# Designing a minibinder against methylglyoxal synthase

The target is methylglyoxal synthase: MMDNGFITFTIGKQKNIALIAHDGKKRELIEWCAENQDILRNHFLCGTGTTARLIAEKTGLPVKGYNSGPLGGDQQIGAKIVEGVINFIIFFSDPLEAQPHDPDVKALLRIAQVYDIPIANNKATADFMIRSPLMNQEYEHKVINFKQKIIDRVNDSQLIK

The starting minibinder is: LKKLILIAKKFLKKEKKFFDLENYEVFPEFLDDDDDDDGYDVLFTLRNLDDPDEEFYLRIRIR

Folding the sequences together gives this model.
């Protein structure tokens, strides 16, 4: 019998960290990465192309960049979250000076909730998260099984419970 | 250019970042830092040959 429509999902010891900032917060994010590079070097890092390049230049850490293509770098990051590739998000959003081309923080928060992945949308939260013992441990958790939820819905419509 | 590519391969293997450079185009760029007496920095941009919107960046200090 299915277990409430949840599956167990594991975030590995090496996190796949997306590093994202609105234009007005890029410098703060880059400085934060430099301050925490001893921890970050144990993980896989990615971001939008400009941010990824600047972090690599500042810290010497390898960073994957998703440049502007047909979908744009921020939409590629969203797709990688859905695919389960990205499982940890540091997003320094700018609530006062967001630009039209800046990533949509609300969209990323919704995706993070659905897939139950850690997300920090400011420096203080990132500081708390990066110093967690879980940064060097597997993190096992239950995530909604969307495929099984569709199957259960079909079964319920055919059967009266 | 070949010598710089070998340096990048050695660095990535040392960092345990398993990475097949054969599928990437490599662009080294010398950074305009203050010239310290112990070397210079090279920024490597690795562009995925099958997906040019995907790039990988690393800075290596060469002494």

All the complexes described here are computed models, and every binding outcome is a prediction drawn from them rather than a measurement.

## The target helix at Arg53

The first mutant is E29W. Binder Glu29, on the first strand, forms a salt bridge with target Arg53. For binding to the target, the substitution is predicted to be detrimental. The mutant finds no reliable placement, plausibly because a bulky indole is a poor replacement for a carboxylate paired with arginine.

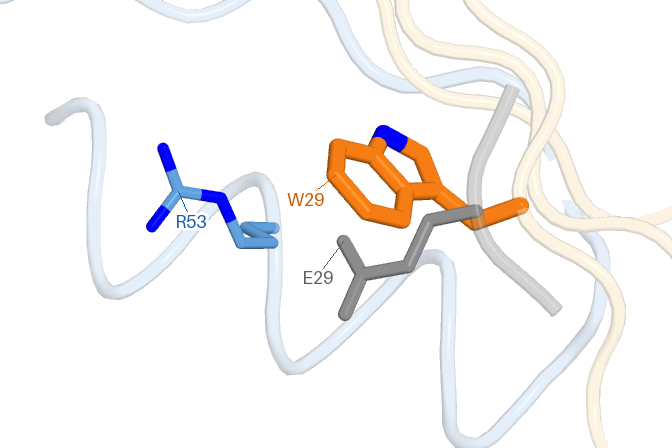
E29W beside target Arg53, with the old side chain in gray, the new one in orange and the target in blue. In every panel, a dashed line is a polar contact in that particular model; only those that persist from model to model count as bonds in the text.

L43A shortens binder Leu43, which lies on the second strand against target Arg53 and Glu57. The L43A form is expected to grip the target less tightly. No convincing complex emerges, and I suspect that alanine cannot reach the aliphatic stems of those long side chains.

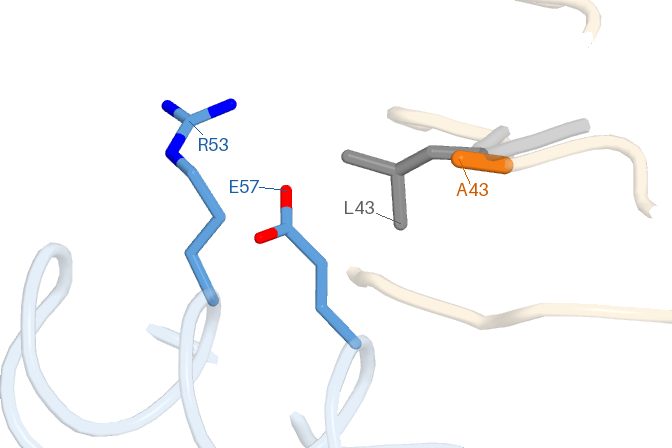
L43A with target Arg53 and Glu57.

## The paired strands and a neighboring loop

E29Q/E55W changes both the partner of target Arg53 and binder Glu55, a third-strand residue that pairs its backbone with target Gly65 and hydrogen bonds to target Asn67. In the model, this mutant engages the target about as tightly as the starting design, which is retained. Binder Gln29 hydrogen bonds to the arginine, suggesting that a neutral polar partner can serve. Binder Trp55 keeps the backbone pairing and leans on target Asn67, which loses a hydrogen bond to binder Asp53.

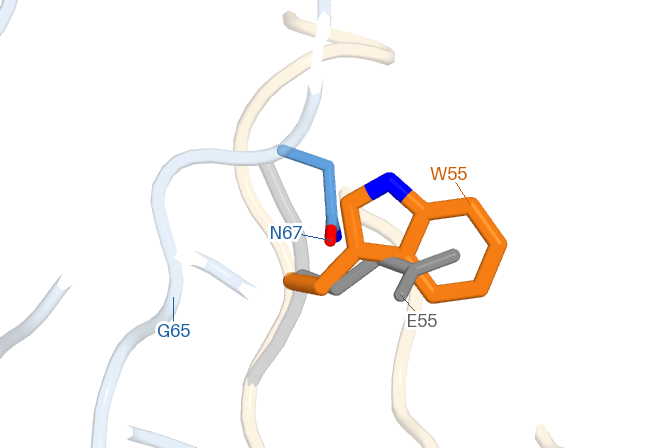
E55W with target Gly65 and Asn67.

Next comes K17V/E54Q. Binder Lys17 reaches from a loop to hydrogen bond with the backbone of target Arg41 and His43 and touch Pro62, while binder Glu54 lies along target Lys64 in a salt bridge. If these substitutions go ahead, the starting design is predicted to remain the better binder. The mutant cannot be placed with confidence, and the loss of either charged group could be responsible.

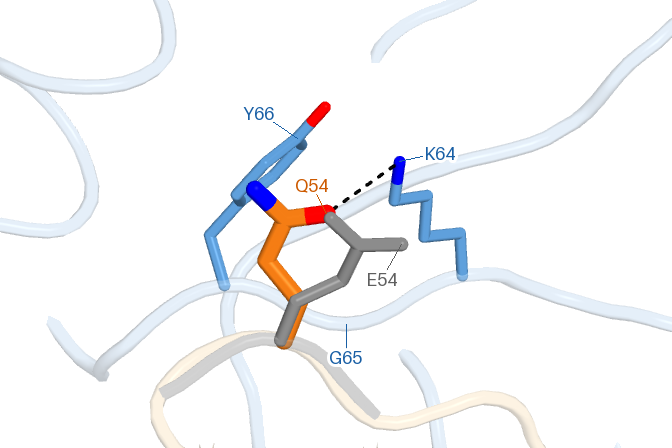
E54Q with target Lys64, Gly65 and Tyr66.

## The helical face from Gly49 to Glu57

D41R reverses the charge of binder Asp41, a second-strand residue with no persistent target contact. After D41R, the predicted affinity is higher, and this becomes the best design so far. The new arginine only grazes target Glu57, and binder Asp53 loses a hydrogen bond to target Asn67 while keeping their backbone pairing. The contacts explain little, though replacing a negative charge near a glutamate may ease repulsion.

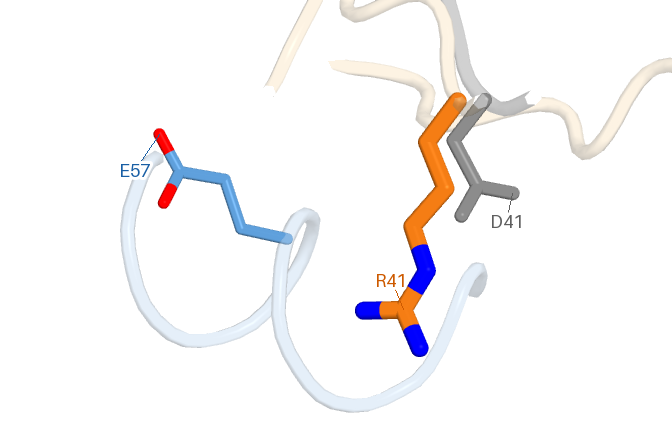
D41R with target Glu57.

Y57F removes the hydroxyl from binder Tyr57, which rests on target Ala52 and Arg53 and pairs its backbone with target Val63. The calculation places it about level with the best design so far, so tyrosine stays. Phenylalanine preserves those contacts and also meets target Gly49 and Gly65. The hydroxyl appears dispensable.

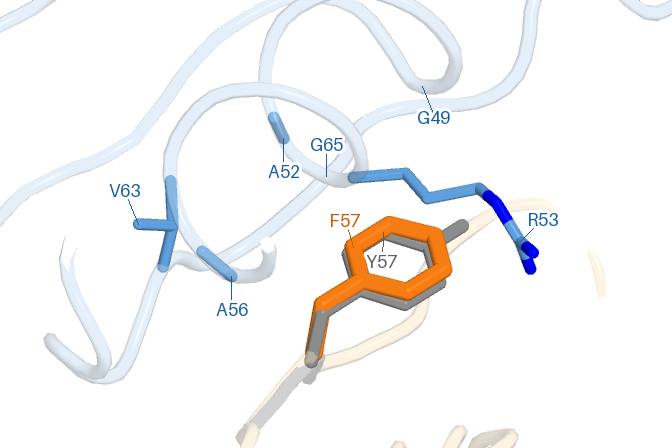
Y57F among target Gly49, Ala52, Arg53, Val63 and Gly65.

Y57L puts a branched aliphatic side chain in place of the same ring over target Ala52 and Arg53. Its computed effect on binding is detrimental. Leucine touches the same residues and keeps the backbone pairing, so the contacts alone do not explain this. A flat ring may simply cover the helix surface better.

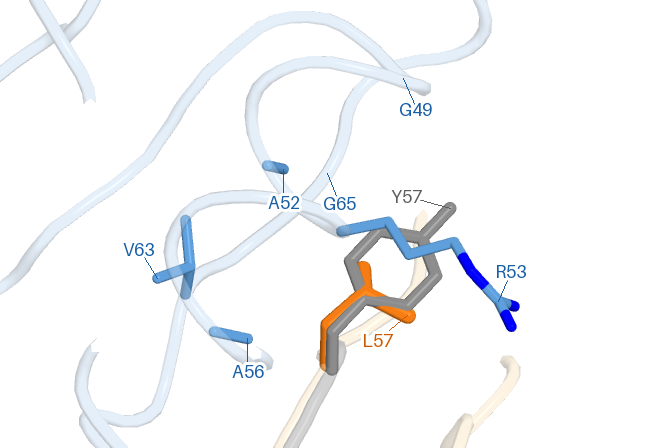
Y57L among target Ala52, Arg53, Ala56 and Val63.

L43M exchanges the binder leucine lying against target Arg53 and Glu57 for a more flexible chain. The L43M form is predicted to hold the target about as tightly, and is not adopted. Methionine touches the same partners. Taken with the alanine result, this suggests that sufficient nonpolar bulk matters more than exact shape.

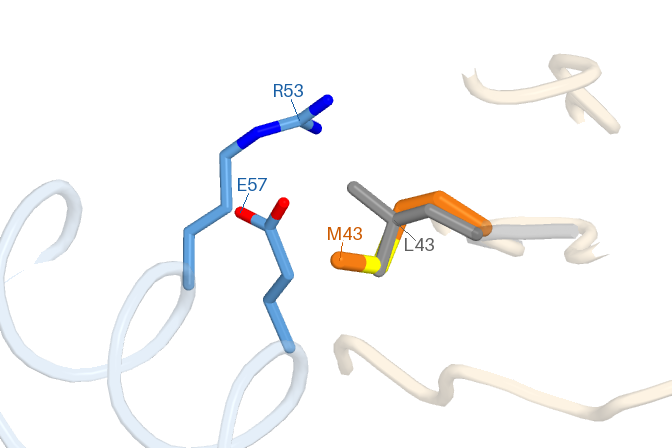
L43M with target Arg53 and Glu57.

## The target helix and the loops at Gly60 and Asn67

E29M/R59E replaces binder Glu29, the partner of target Arg53, and binder Arg59, which hydrogen bonds to the backbone of target Glu57 and Lys58 and rests against Glu57 and Gly60. The modelled mutant engages the target far less tightly than the best design so far, and has no well-defined binding mode. Methionine cannot replace the salt bridge, and glutamate cannot donate hydrogen bonds to carbonyls at the helix end. Either change, or both, could account for the loss.

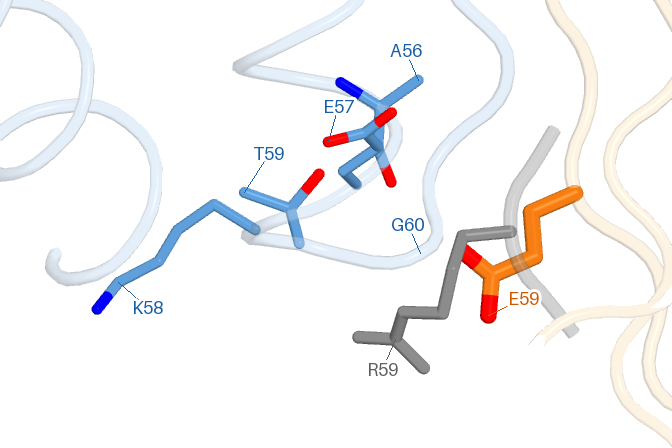
R59E with target Ala56 through Gly60.

E55H/Y57R alters binder Glu55, paired with target Gly65, and binder Tyr57, which covers target Ala52 and Arg53. With these substitutions made, the best design so far is expected to be the better binder by a wide margin. No dependable complex forms. An arginine next to target Arg53 is the likelier problem, although the histidine is not tested alone.

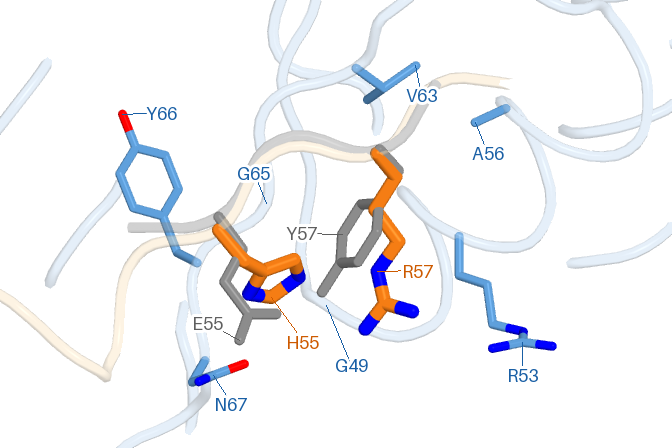
E55H/Y57R with target Arg53, Val63, Gly65 and Asn67.

D53E lengthens binder Asp53, a loop residue whose backbone pairs with target Asn67. After D53E, the computed affinity is about the same, and aspartate stays. Glutamate keeps the pairing, touches target Ser68 and hydrogen bonds to target Gln76. Perhaps the cost of ordering a longer side chain cancels what these contacts offer.

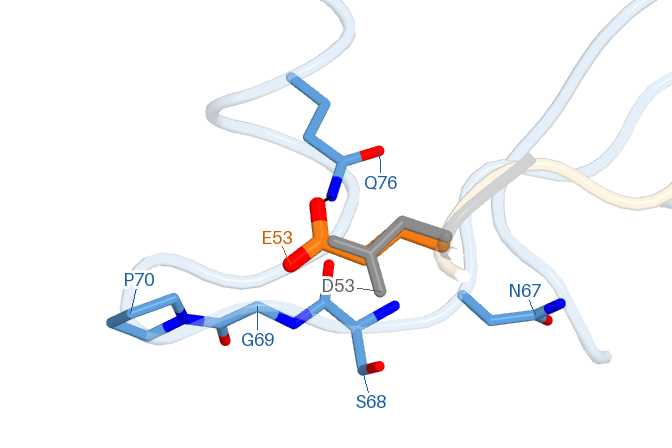
D53E with target Asn67, Ser68 and Gln76.

L43E introduces a charge where binder Leu43 meets target Arg53 and Glu57. The prediction puts it far below the best design so far, with no trustworthy placement on the target. Although a salt bridge to the arginine is conceivable, the carboxylate probably spoils a nonpolar contact and repels target Glu57.

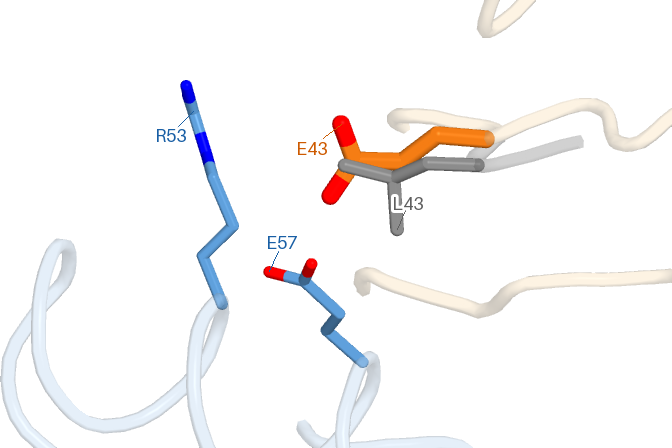
L43E with target Arg53 and Glu57.

## The target strand at Lys64 and its flanks

D32P/F56I changes binder Asp32, in a loop with no lasting target contact, and binder Phe56, which lies against target Lys64. The pair is predicted to benefit binding and is carried forward alongside D41R. Isoleucine still meets the lysine, and proline gains no regular partner, so the contacts offer no explanation. Proline might stiffen the loop, or β-branched isoleucine might favor the strand, but their effects cannot be separated.

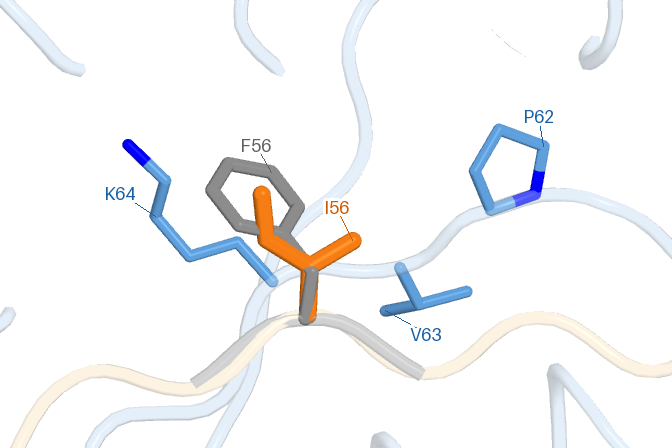
F56I with target Pro62, Val63 and Lys64.

Y57W/R59N enlarges the binder ring over target Ala52 and Arg53, where tyrosine now also hydrogen bonds to target Asn67, and shortens the arginine at target Glu57, Lys58 and Gly60. This form is expected to grip less tightly. Tryptophan loses the bond to Asn67, and asparagine holds only Glu57. Binder Glu29 and Leu43 both lose their interactions with target Arg53, although binder Arg41 gains a salt bridge to target Glu57. The larger ring may displace target Arg53, while the shorter reach of asparagine may also contribute.

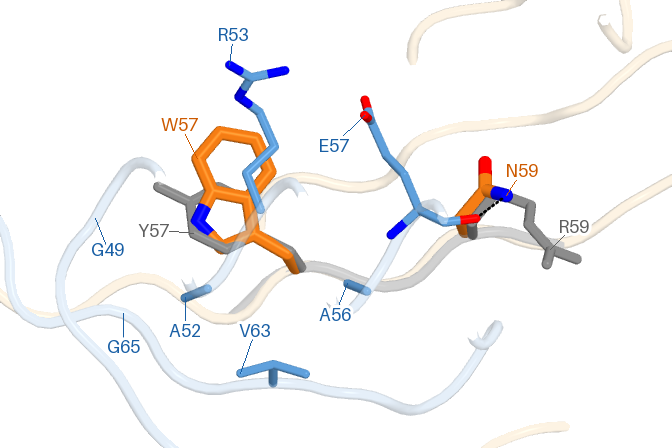
Y57W/R59N with target Ala52, Arg53, Glu57 and Val63.

E55Y replaces binder Glu55, which in this design pairs with target Gly65 and hydrogen bonds to target Asn67. The binder bearing E55Y is predicted to engage about as tightly as the best design so far, and is set aside. Tyrosine retains only the backbone pairing, which suggests that the bond to Asn67 adds little.

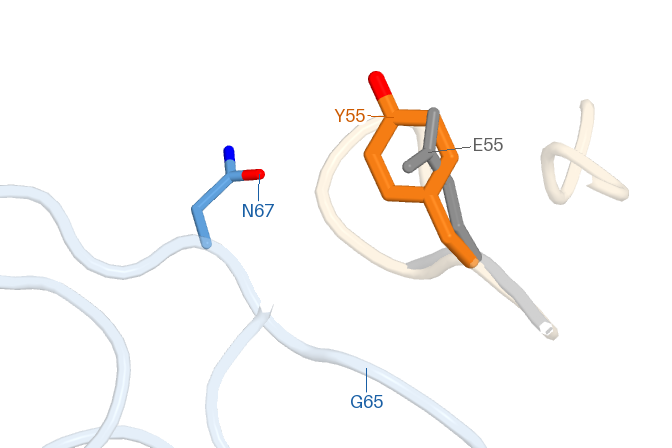
E55Y with target Gly65 and Asn67.

F19Y adds a hydroxyl to binder Phe19, a loop residue without a consistent target partner. If it goes ahead, the best design so far is predicted to be outperformed, so F19Y is kept. Tyrosine settles against target Phe44 and Lys64, and binder Glu15 picks up target Pro62. Meanwhile, binder Lys17 lets go of target His43 and Pro62, and binder Arg59 of target Lys58. The new packing presumably outweighs those losses.

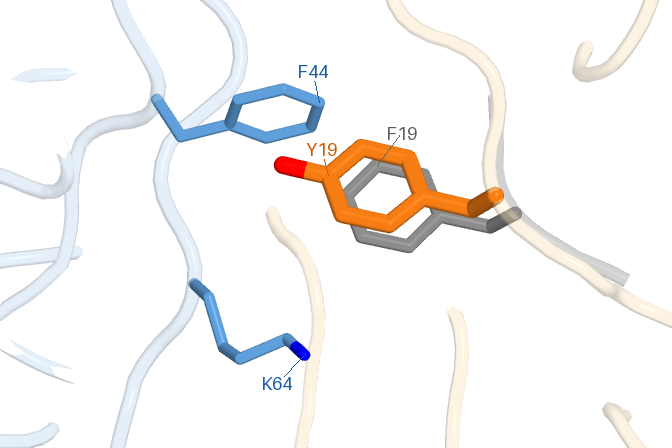
F19Y with target Phe44 and Lys64.

E55A/L58F trims binder Glu55, at target Gly65 and Asn67, and enlarges binder Leu58, which sits on target Pro62. The modelled affinity is higher afterward, and both substitutions are kept. Alanine retains just the backbone pairing, and phenylalanine stays on the proline. Binder Lys17 regains target Pro62, and binder Arg59 bonds to the backbone of target Lys58 and Gly60, while binder Tyr19 leaves target Phe44. Aromatic rings often pack well against proline, but neither substitution can be credited alone.

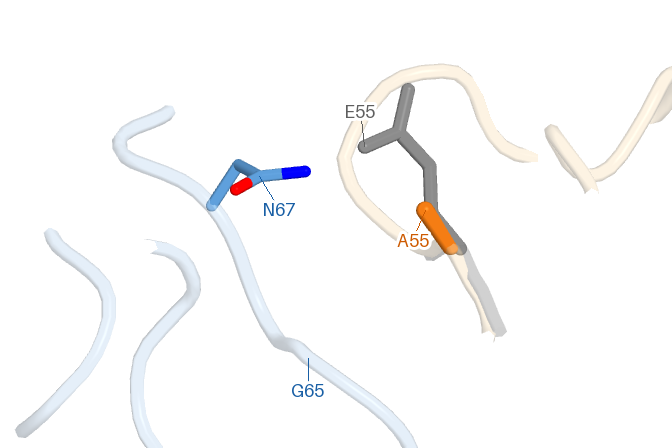
E55A with target Gly65 and Asn67.

K17I removes the amine of binder Lys17, which hydrogen bonds to the backbone of target Arg41 and His43 while its chain lies over Phe44 and Pro62. The calculation places K17I below the best design so far. Isoleucine touches target Gln14, His43 and Phe44, but its side chain cannot donate hydrogen bonds, a likely cause that also fits K17V/E54Q. Binder Leu12 also loses target Pro62, and binder Arg59 its backbone pairing with target Gly60.

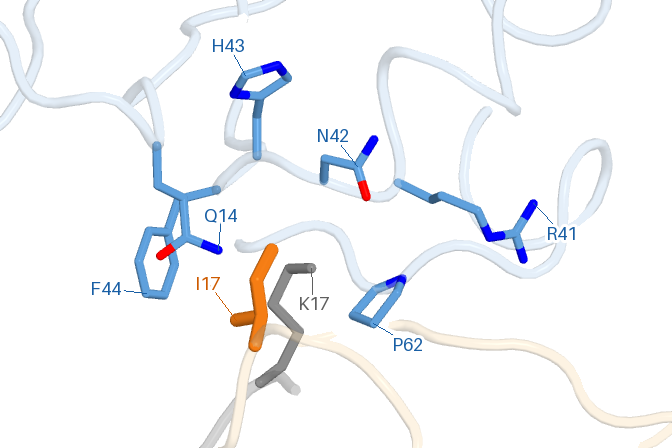
K17I with target Gln14, Arg41, His43, Phe44 and Pro62.

## The interface as a whole

The best design overall carries F19Y/D32P/D41R/E55A/F56I/L58F. It is predicted to bind far better than the starting design, and its interface is modelled with confidence.

Its sequence is: LKKLILIAKKFLKKEKKFYDLENYEVFPEFLPDDDDDDGYRVLFTLRNLDDPDEAIYFRIRIR

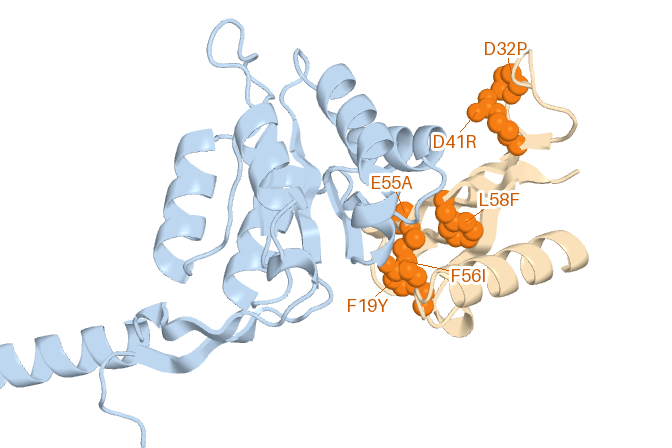
The final complex, with the target in pale blue, the binder in pale orange and side chains that differ from the start as orange spheres.

The predictions favor a binder whose third strand and adjoining loop pair with the target backbone, joining binder positions 53, 55, 57 and 59 to target Asn67, Gly65, Val63 and Gly60. Position 55 accepts very different side chains, apparently because its backbone does the work.

Against the target helix, the models prefer tyrosine or phenylalanine at binder position 57, leucine or methionine at 43, and a polar partner for target Arg53 at 29, either glutamate or probably glutamine. Arginine is favored over aspartate at binder position 41. Long hydrogen bond donors that reach the target backbone seem worth keeping at binder Lys17 and Arg59, though the evidence for the latter comes only from double mutants.

Around target Pro62 and Lys64, the favored binder has Phe11, Leu12 and Phe58 on the proline, with Ile56 and an acidic Glu54 on the lysine. Binder Pro32, Ala55, Ile56 and Phe58 enter only through paired substitutions, whereas Tyr19 helps on its own, even though its contacts do not persist in the final model.

The predictions argue against a small or acidic residue at binder position 43, tryptophan at 29, leucine at 57 and a branched nonpolar residue at 17. More tentatively, they disfavor arginine or tryptophan at 57, methionine at 29, and an acidic or shorter side chain at 59.